The target was a phage tail protein from Paenibacillus, possibly a single domain of it, and the binder was a nanobody.

Target sequence: MSNSLGGLREARANLRRLESTIPRAVNAAINRAGQMVKTEATRQVRETYTVKAKSVNEQIQIRRSSPSTLSLRLSSKGGNLPLIRFKTSPSKPPAKQPRVLKAEVKKGVRKPIKGAFVTQVGGHVGVLKRVGRARLPIKELYGPAVPVMLDNEEIRDKLEQVARRSLEDRLEHEMRRLTGGST

Starting nanobody: QVQLVESGGGSVQPGESLRLSCQASGRILNIYSMAWYRQAPGKQRELVARILGDSSFNYGDSAWGRFTISRDNTRNTVYLQMTSLNVEDTAVYYCNGNPGIITLGPDDGDYWGRGTQVTVSS

Co-folded model of the target and the binder:
């Protein structure tokens, strides 16, 4: 049971009190709240980083609840994201490469990357840079993975707040439905 | 699967220090946050200290200023350095690990150790 920074203590107690009586309603509330928390996690990442929402969503996993488990786990795993998934200038292979490619991984922090360029590589667009002075070899550049971007106490606190409110709202809705729609 | 084993508890006198260790089986890097909780007789379990993967941390009300949490990912170990201990710190101390960002449900879905006893007495 967690009760540190406003946590989910009361919400968990409510779920435990109701789990044997209305397990399908509890399950529905949990899964609804889980989706709302996933949406908020993506929003929180994108408030700081220029990463595309699709790239964030691909690295956030939900293990959904069932009436027999009554447990949903939101987690994040994945590798570093290709730099092209962030804001870059240019963002597509240009007819003429500029002198300096610029990348904005964190919002408001735009950095030049000397020697980098945007081109097609193996069926996708990427930001590449030569390893040495020779024309080859080249390597693709990467930004942080979503787990790294989510590793933030302020984001955790916000997600717990959204979870708490979502669970409360959903349980009230289900209780009203089960008691005839007016209480 | 992660198992957490606490060590370093024992009996000490007021004003002394103890260092608790929590050894995780498997990769501690797969655990999003680690924490120490404690439970005194007749009281609810309470947070003592928490550490995230980036070494950020929060302290519980009762541990403010006297306790320090740290994490050694190469040894799969989390530590709680306790100083200036007093009788009110007597409790079972539990290691906790959260393997995801958040778990929704009646249970928190965390890993818990068996606990280690800390006794502070004259």
């Amino acid at each position: 049971m967690s009760n540190s920074l406003g946590g989910l203590r009361e919400a968990r107690a409510n779920l435990r009190r109701l789990e044997s009586t209305i397990p399908r309603a509890v399950n529905a509330a949990i899964n609804r709240a889980g989706q709302m928390v996933k949406t908020e996690a993506t929003r929180q990442v994108r408030e700081t980083y220029t990463v595309k929402a699709k790239s964030v969503n691909e690295q956030i996993q939900i293990r959904r609840s069932s009436p027999s488990t009554l447990s949903l786990r939101l987690s994040s795993k994945g590798g570093n994201l290709p730099l092209i998934r962030f804001k870059t200038s240019p963002s597509k292979p240009p007819a003429k490469q500029p002198r300096v490619l610029k990348a904005e991984v964190k919002k408001g922090v735009r950095k030049p990357i000397k020697g980098a360029f945007v081109t097609q590589v193996g069926g996708h667009v990427g930001v590449l840079k030569r390893v040495g002075r020779a024309r080859l070899p080249i390597k693709e550049l990467y930004g942080p993975a979503v787990p790294v971007m989510l590793d933030n106490e302020e984001i955790r606190d916000k997600l717990e707040q959204v979870a708490r409110r979502s669970l409360e709202d959903r349980l009230e809705h289900e209780m009203r439905r089960l008691t005839g729609g007016s209480t | 699967q992660v198992q957490l084993v606490e060590s370093g508890g024992g009996s000490v006198q007021p004003g002394e220090s103890l260092r608790l260790s929590c050894q995780a089986s498997g990769r501690i890097l797969n655990i999003y946050s680690m924490a120490w909780y404690r439970q005194a007789p007749g009281k609810q379990r309470e947070l003592v200290a928490r550490i995230l993967g980036d070494s950020s941390f929060n302290y519980g009300d009762s541990a403010w200023g006297r306790f320090t949490i740290s994490r050694d990912n190469t040894r799969n170990t989390v530590y709680l350095q306790m100083t200036s201990l007093n009788v009110e710190d007597t409790a079972v101390y539990y290691c906790n690990g959260n393997p995801g960002i958040i778990t929704l449900g009646p249970d928190d879905g965390d890993y818990w150790g068996r606990g280690t006893q800390v006794t502070v007495s004259s």

The target site combined a strand (L72 to S76) with neighbouring helices, which presented nonpolar side chains such as L8, L15 and A33 and charged ones such as R12, R16 and R156. The nanobody's CDR3 lay along the strand, with I101, I102 and L104 making backbone hydrogen bonds to it, while P106 and D107 reached the helix bearing target R16. Numbering runs sequentially along each chain and follows no antibody scheme.

All structures and outcomes here were predicted by a model, and none was measured. Each mutant was built on, and compared with, the best design so far, called the template. Mutations always refer to the nanobody.

T103L, in CDR3, came out far behind the starting template in the prediction. The threonine had hydrogen-bonded to target R12 through its backbone, and the mutant could not be placed reliably on the target. Leucine has the same backbone groups, so that contact did not explain the drop.

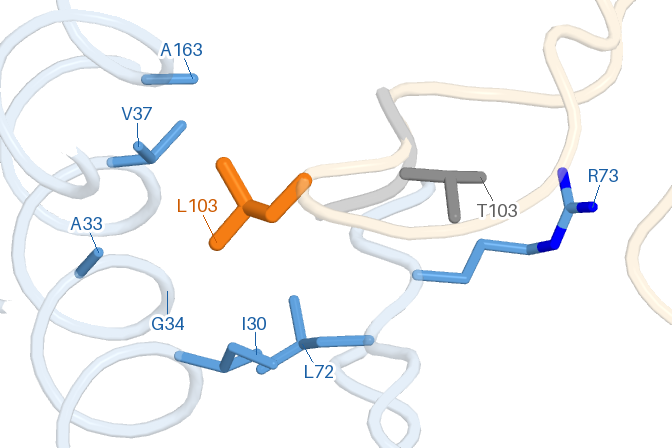
T103L near target L72, R73 and A33, with the old side chain in gray, the new one in orange and target residues in blue. Each close-up shows one of several predicted models, with close polar atoms joined by dashes; the text follows the consensus of the predictions, so the two can differ.

P106T was inferior by the score. The CDR3 proline had rested against target L15, R16, E19 and L70, with a backbone hydrogen bond to R16. Threonine gave no dependable binding pose, perhaps because the loop needed the rigid ring to hold its shape.

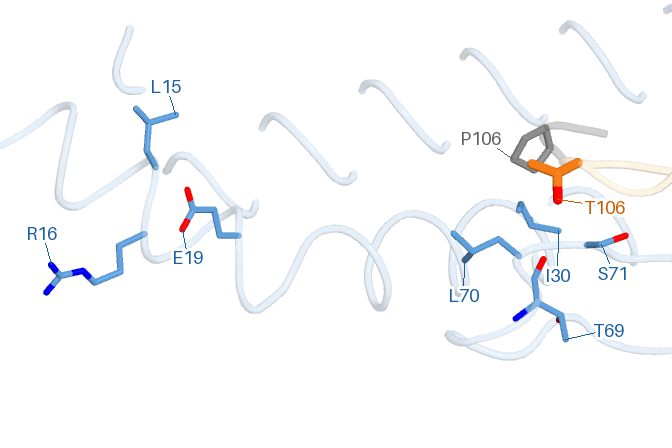
P106T with target L15, R16, E19 and L70.

With Y32E, in CDR1, the prediction fell far behind the template. The tyrosine had only grazed target L150 and R156, yet the mutant's placement became uncertain. Such light contacts explained little, though an acid may have been unwelcome near target L150 and D151.

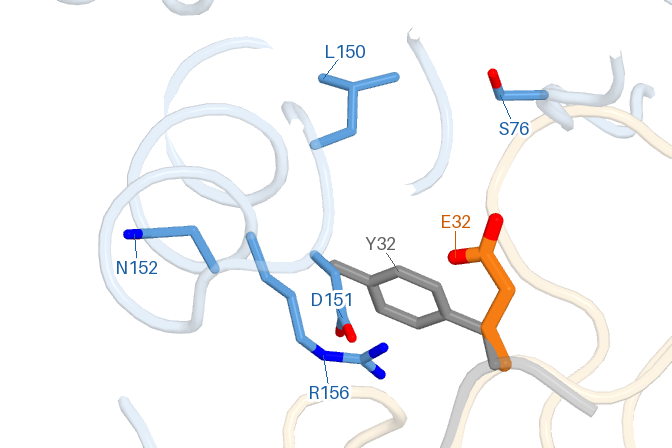
Y32E laid onto the template's pose, with target S76, L150, D151 and R156.

P106L came out behind. Leucine packed on target L70 and paired with its backbone, but gave up the proline's contacts with L15, R16 and E19. The pose shifted, and despite some new packing elsewhere, nanobody I102 left target L8 and L74. As with threonine, losing the ring may have unsettled the loop.

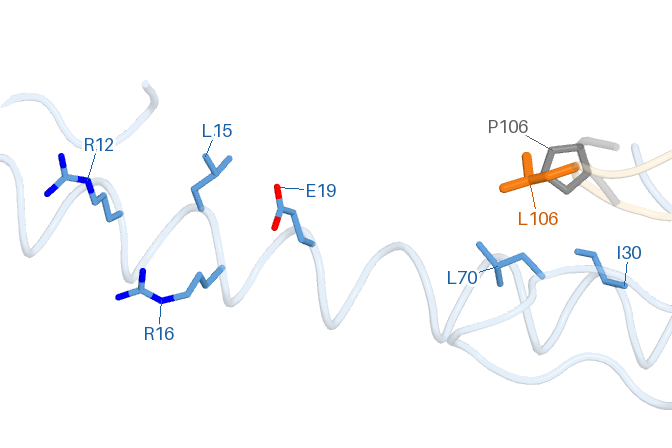
P106L with target L15, R16, E19 and L70.

The double mutant S56P and G105N was far inferior by the score. S56 in CDR2 had made no lasting contact, while the backbone of G105 in CDR3 had bonded to target R12. No reliable pose emerged. Adding a proline or removing a glycine can each restrict a loop, and their effects could not be separated.

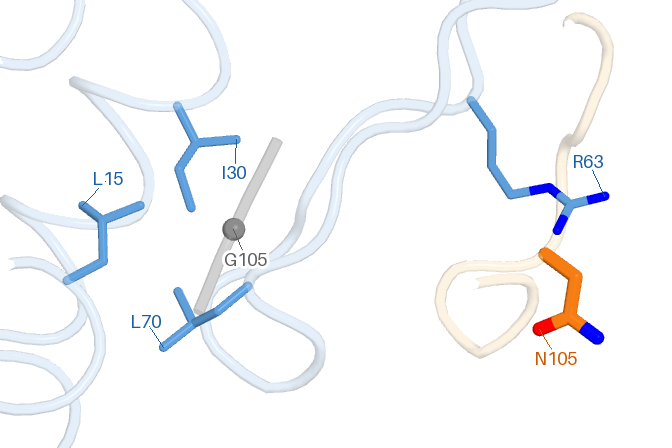
G105N laid onto the template's pose, with target L15, I30 and L70.

D108S finished about level with the template and was not kept. The CDR3 aspartate had leaned on target R12, and serine made a backbone hydrogen bond to it instead, while nanobody G105 and D107 lost theirs. The charge at 108 appeared dispensable.

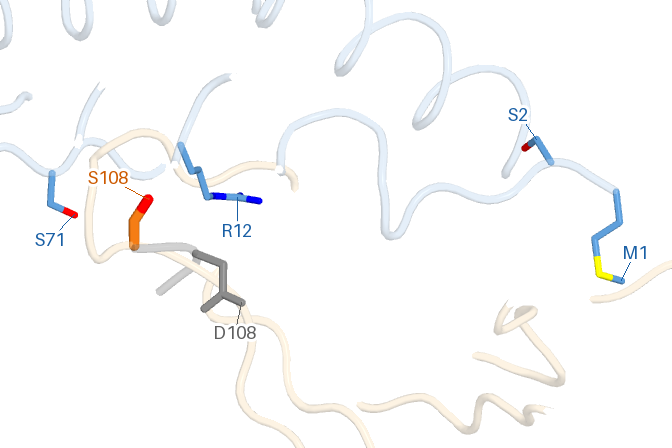
D108S with target R12, M1 and S71.

P99V came out ahead in the prediction and became the template. Valine preserved the proline's packing on target R73 and added a backbone hydrogen bond to it. Nanobody R50 also gained a salt bridge with target D151, and I102 reached target L159. Freeing this part of CDR3 from the ring may have let the nanobody settle more closely.

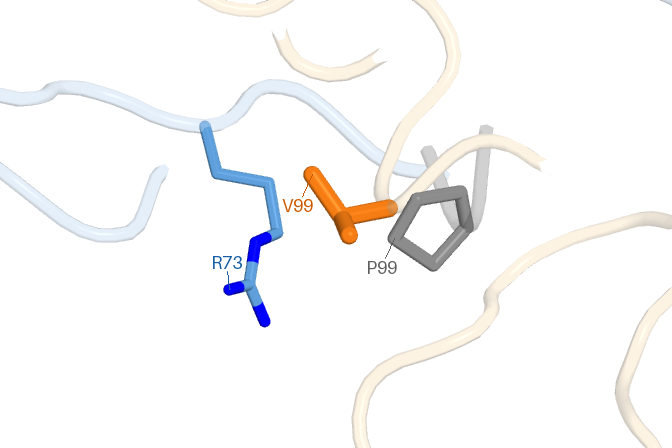
P99V beside target R73.

Together, L52Y and D107Y were far inferior by the score. L52 in CDR2 had packed on target P147, and D107 had formed a salt bridge with target R16 and a backbone hydrogen bond to R12. The mutant found no convincing pose. Lost charge pairing or crowding by either ring could have been responsible.

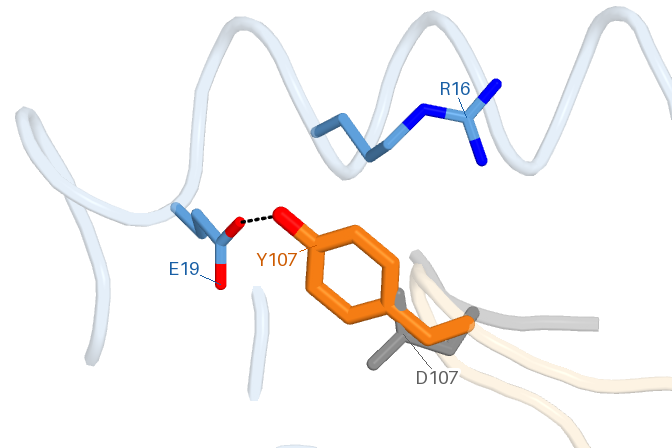
D107Y with target R16 and E19.

I102M landed far behind the template. Isoleucine had packed among target L8, L74, L159 and E160. Methionine kept the backbone bond to L74 and touched V37, L159 and E160, but lost the packing on L8 and L74. The pose moved, pulling nanobody Y32 off target S75 and S76. This pocket seemed to prefer a compact, branched side chain to a long, flexible one.

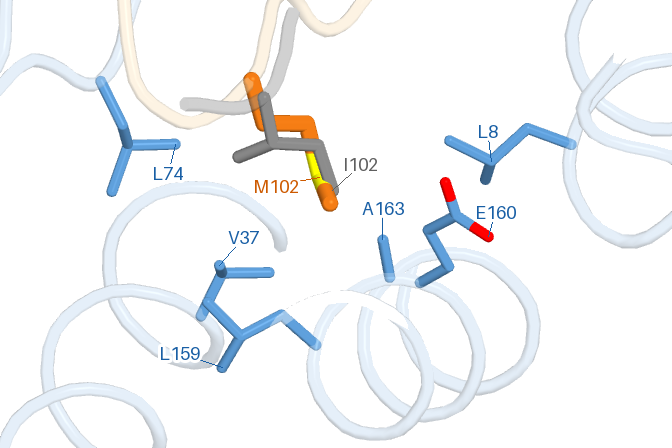
I102M among target L8, V37, L74, L159 and E160.

N98R was superior by the score and was carried forward with V99. The CDR3 asparagine had hardly reached target R156. Arginine packed against it and formed a salt bridge with target E153, while nanobody N58 gained a hydrogen bond to target D151. The new contacts apparently outweighed the repulsion between neighbouring arginines.

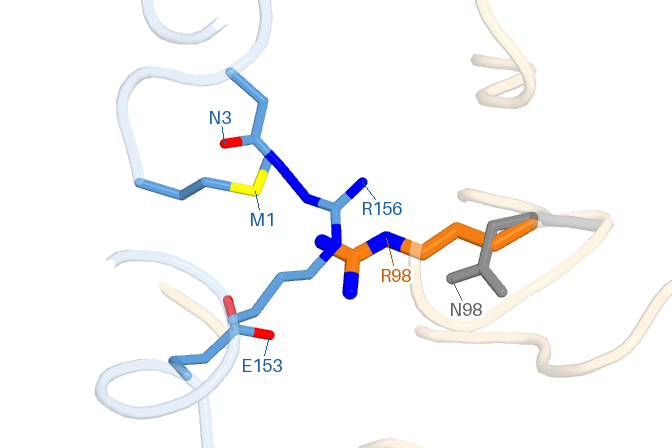
N98R with target E153 and R156.

Combining I102H with G105L put the mutant far behind in the prediction, with no trustworthy pose. I102 had filled the pocket by target L8 and L159, and G105 had bonded to target R12. A polar ring in that pocket and added bulk at the glycine were both plausible causes.

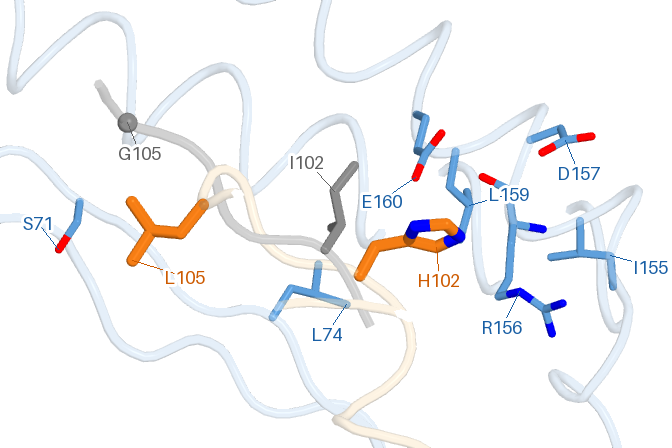
I102H and G105L with target S71, L74, L159 and E160.

R98L with P106F was inferior by the score. L98 could not keep the salt bridge to target E153 and only brushed R156. F106 packed on target V26 and L70 and, like L106 earlier, paired with the L70 backbone while leaving L15, R16 and E19. Both positions lost contacts, so neither could be blamed alone.

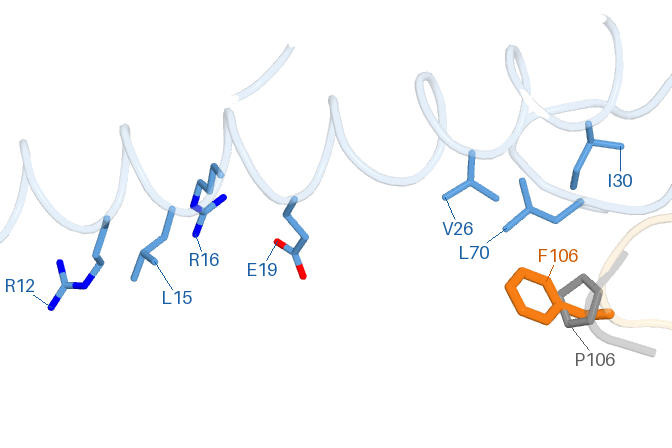
P106F with target L15, R16, V26 and L70.

The pair R98H and G105Y came out far behind. H98 held no stable contact where arginine had bridged to target E153. Y105 packed widely, on target R12, L15, R16, E19, I30 and L70, and made new hydrogen bonds. However, nanobody P106 lost target L15, and Y32 lost S75 and S76. The tyrosine may have displaced its neighbours, and its extensive contacts did not rescue the pair.

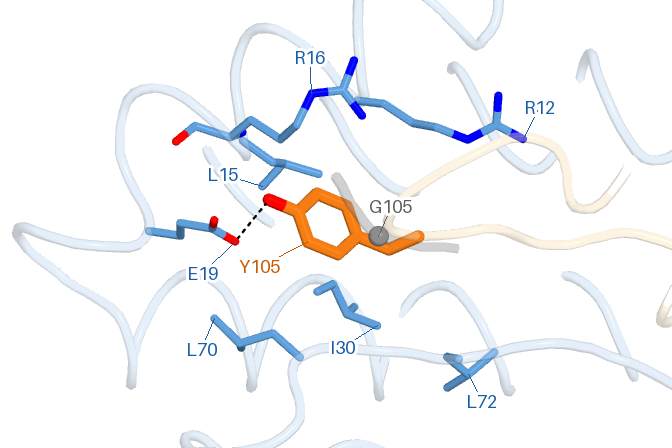
G105Y among target R12, L15, R16, E19, I30 and L70.

I101F plus G105Q trailed the template in the prediction. F101 retained the isoleucine's contacts with target L74, S75, S76 and L150 and reached A41, I60 and L159, but lost a backbone hydrogen bond to R156. Q105 bonded to target S71 in place of R12, and nanobody I102 lost target L8. Either larger side chain might have nudged the loop out of position.

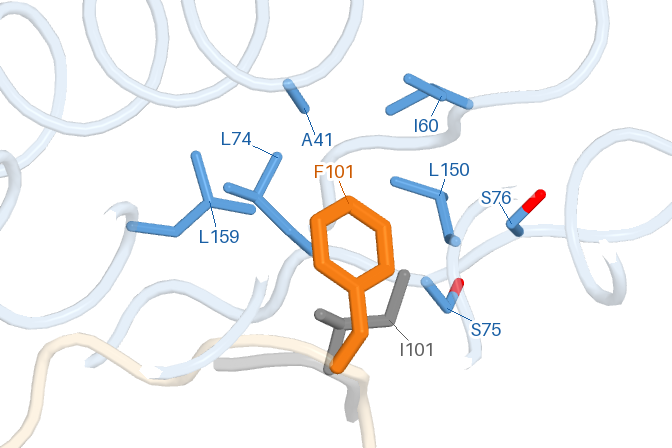
I101F among target A41, I60, L74, L150 and L159.

For R98N with L104D, the result was far inferior by the score, and the pose was unresolved. The reversion removed the arginine that had paired with target E153. L104 had packed on target A33 and L72, a nonpolar spot where burying an aspartate would probably be costly, though that mutation was not tested alone.

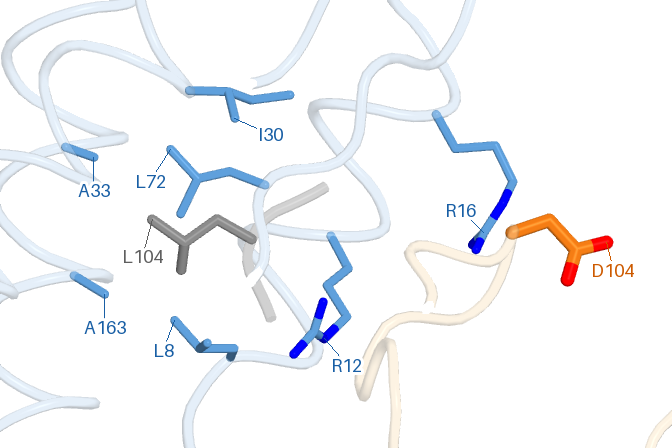
L104D laid onto the template's pose, with target I30, A33 and L72.

I102T came out behind. Threonine kept the backbone bond to target L74 and packed on it, but lost L8, L159 and E160. Backbone hydrogen bonds from nanobody G105 and D107 to target R12, and from I101 to R156, also disappeared. Read alongside methionine, this suggested that the pocket needed both branching and nonpolar bulk.

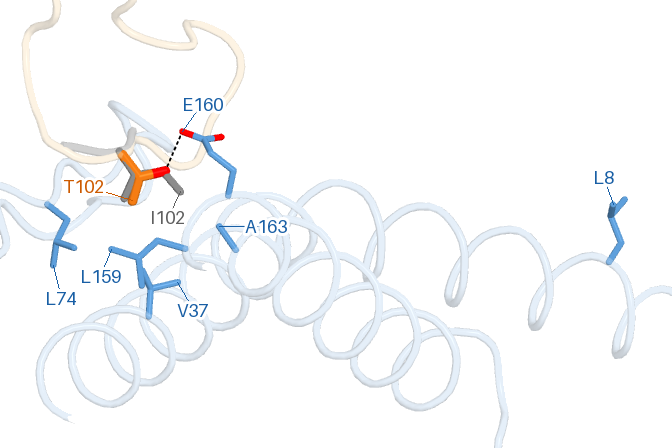
I102T with target L8, L74, L159 and E160.

D54G with T103L was superior by the score and was kept. D54 in CDR2 had skimmed target K77, G78 and P147, and glycine skimmed only K77. L103 retained the backbone hydrogen bond to target R12 and added packing on R73, while nanobody D108 lost a salt bridge to R12. T103L alone had fared very poorly in the starting design, so V99, R98 or G54 may have changed how it fitted. Neither mutation in this pair could be credited separately.

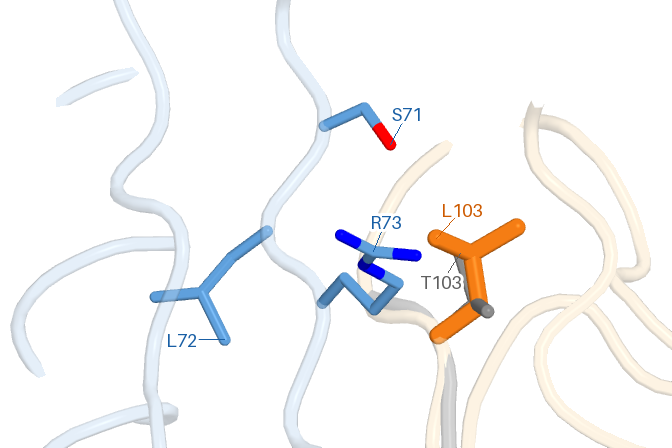
T103L beside target S71, L72 and R73.

That mutant was the best overall. Carrying D54G, N98R, P99V and T103L, it came out far ahead of the start and had a confidently predicted interface.

Final nanobody: QVQLVESGGGSVQPGESLRLSCQASGRILNIYSMAWYRQAPGKQRELVARILGGSSFNYGDSAWGRFTISRDNTRNTVYLQMTSLNVEDTAVYYCNGRVGIILLGPDDGDYWGRGTQVTVSS

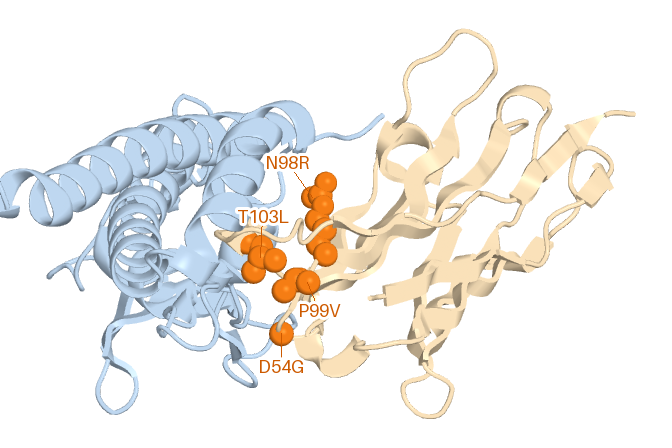
The final complex, with the target in pale blue, the nanobody in pale orange and side chains that differ from the start as orange spheres.

The predictions favored a CDR3 paired with the target strand, through the backbones of I101 and I102 at target L74 and of L104 at target L72. These positions suited branched, nonpolar side chains, most clearly isoleucine at 102, where both methionine and threonine lost ground. Valine at 99 and, in the final background, leucine at 103 lay against target R73. Beyond them, the favored loop kept G105 for the backbone bond to target R12, proline at 106 against L15 and R16, and an acid at 107 for R16.

On the other side of the site, the predictions favored positive charge facing target D151 and E153, supplied by nanobody R50 and R98 and supported by hydrogen bonds from Y37 and N58. Nanobody D110 paired with target R156, L52 covered target P147 and V148, and Y32 rested on target S75 and S76.

The changes to avoid were an acid at 32, replacement of P106, and a longer or more polar residue at 102. Mutants that enlarged G105, replaced R98 or put an acid at 104 also fell behind, though always alongside a second mutation. Extra contacts from a bulky side chain were no guarantee of a better prediction when the surrounding residues lost theirs.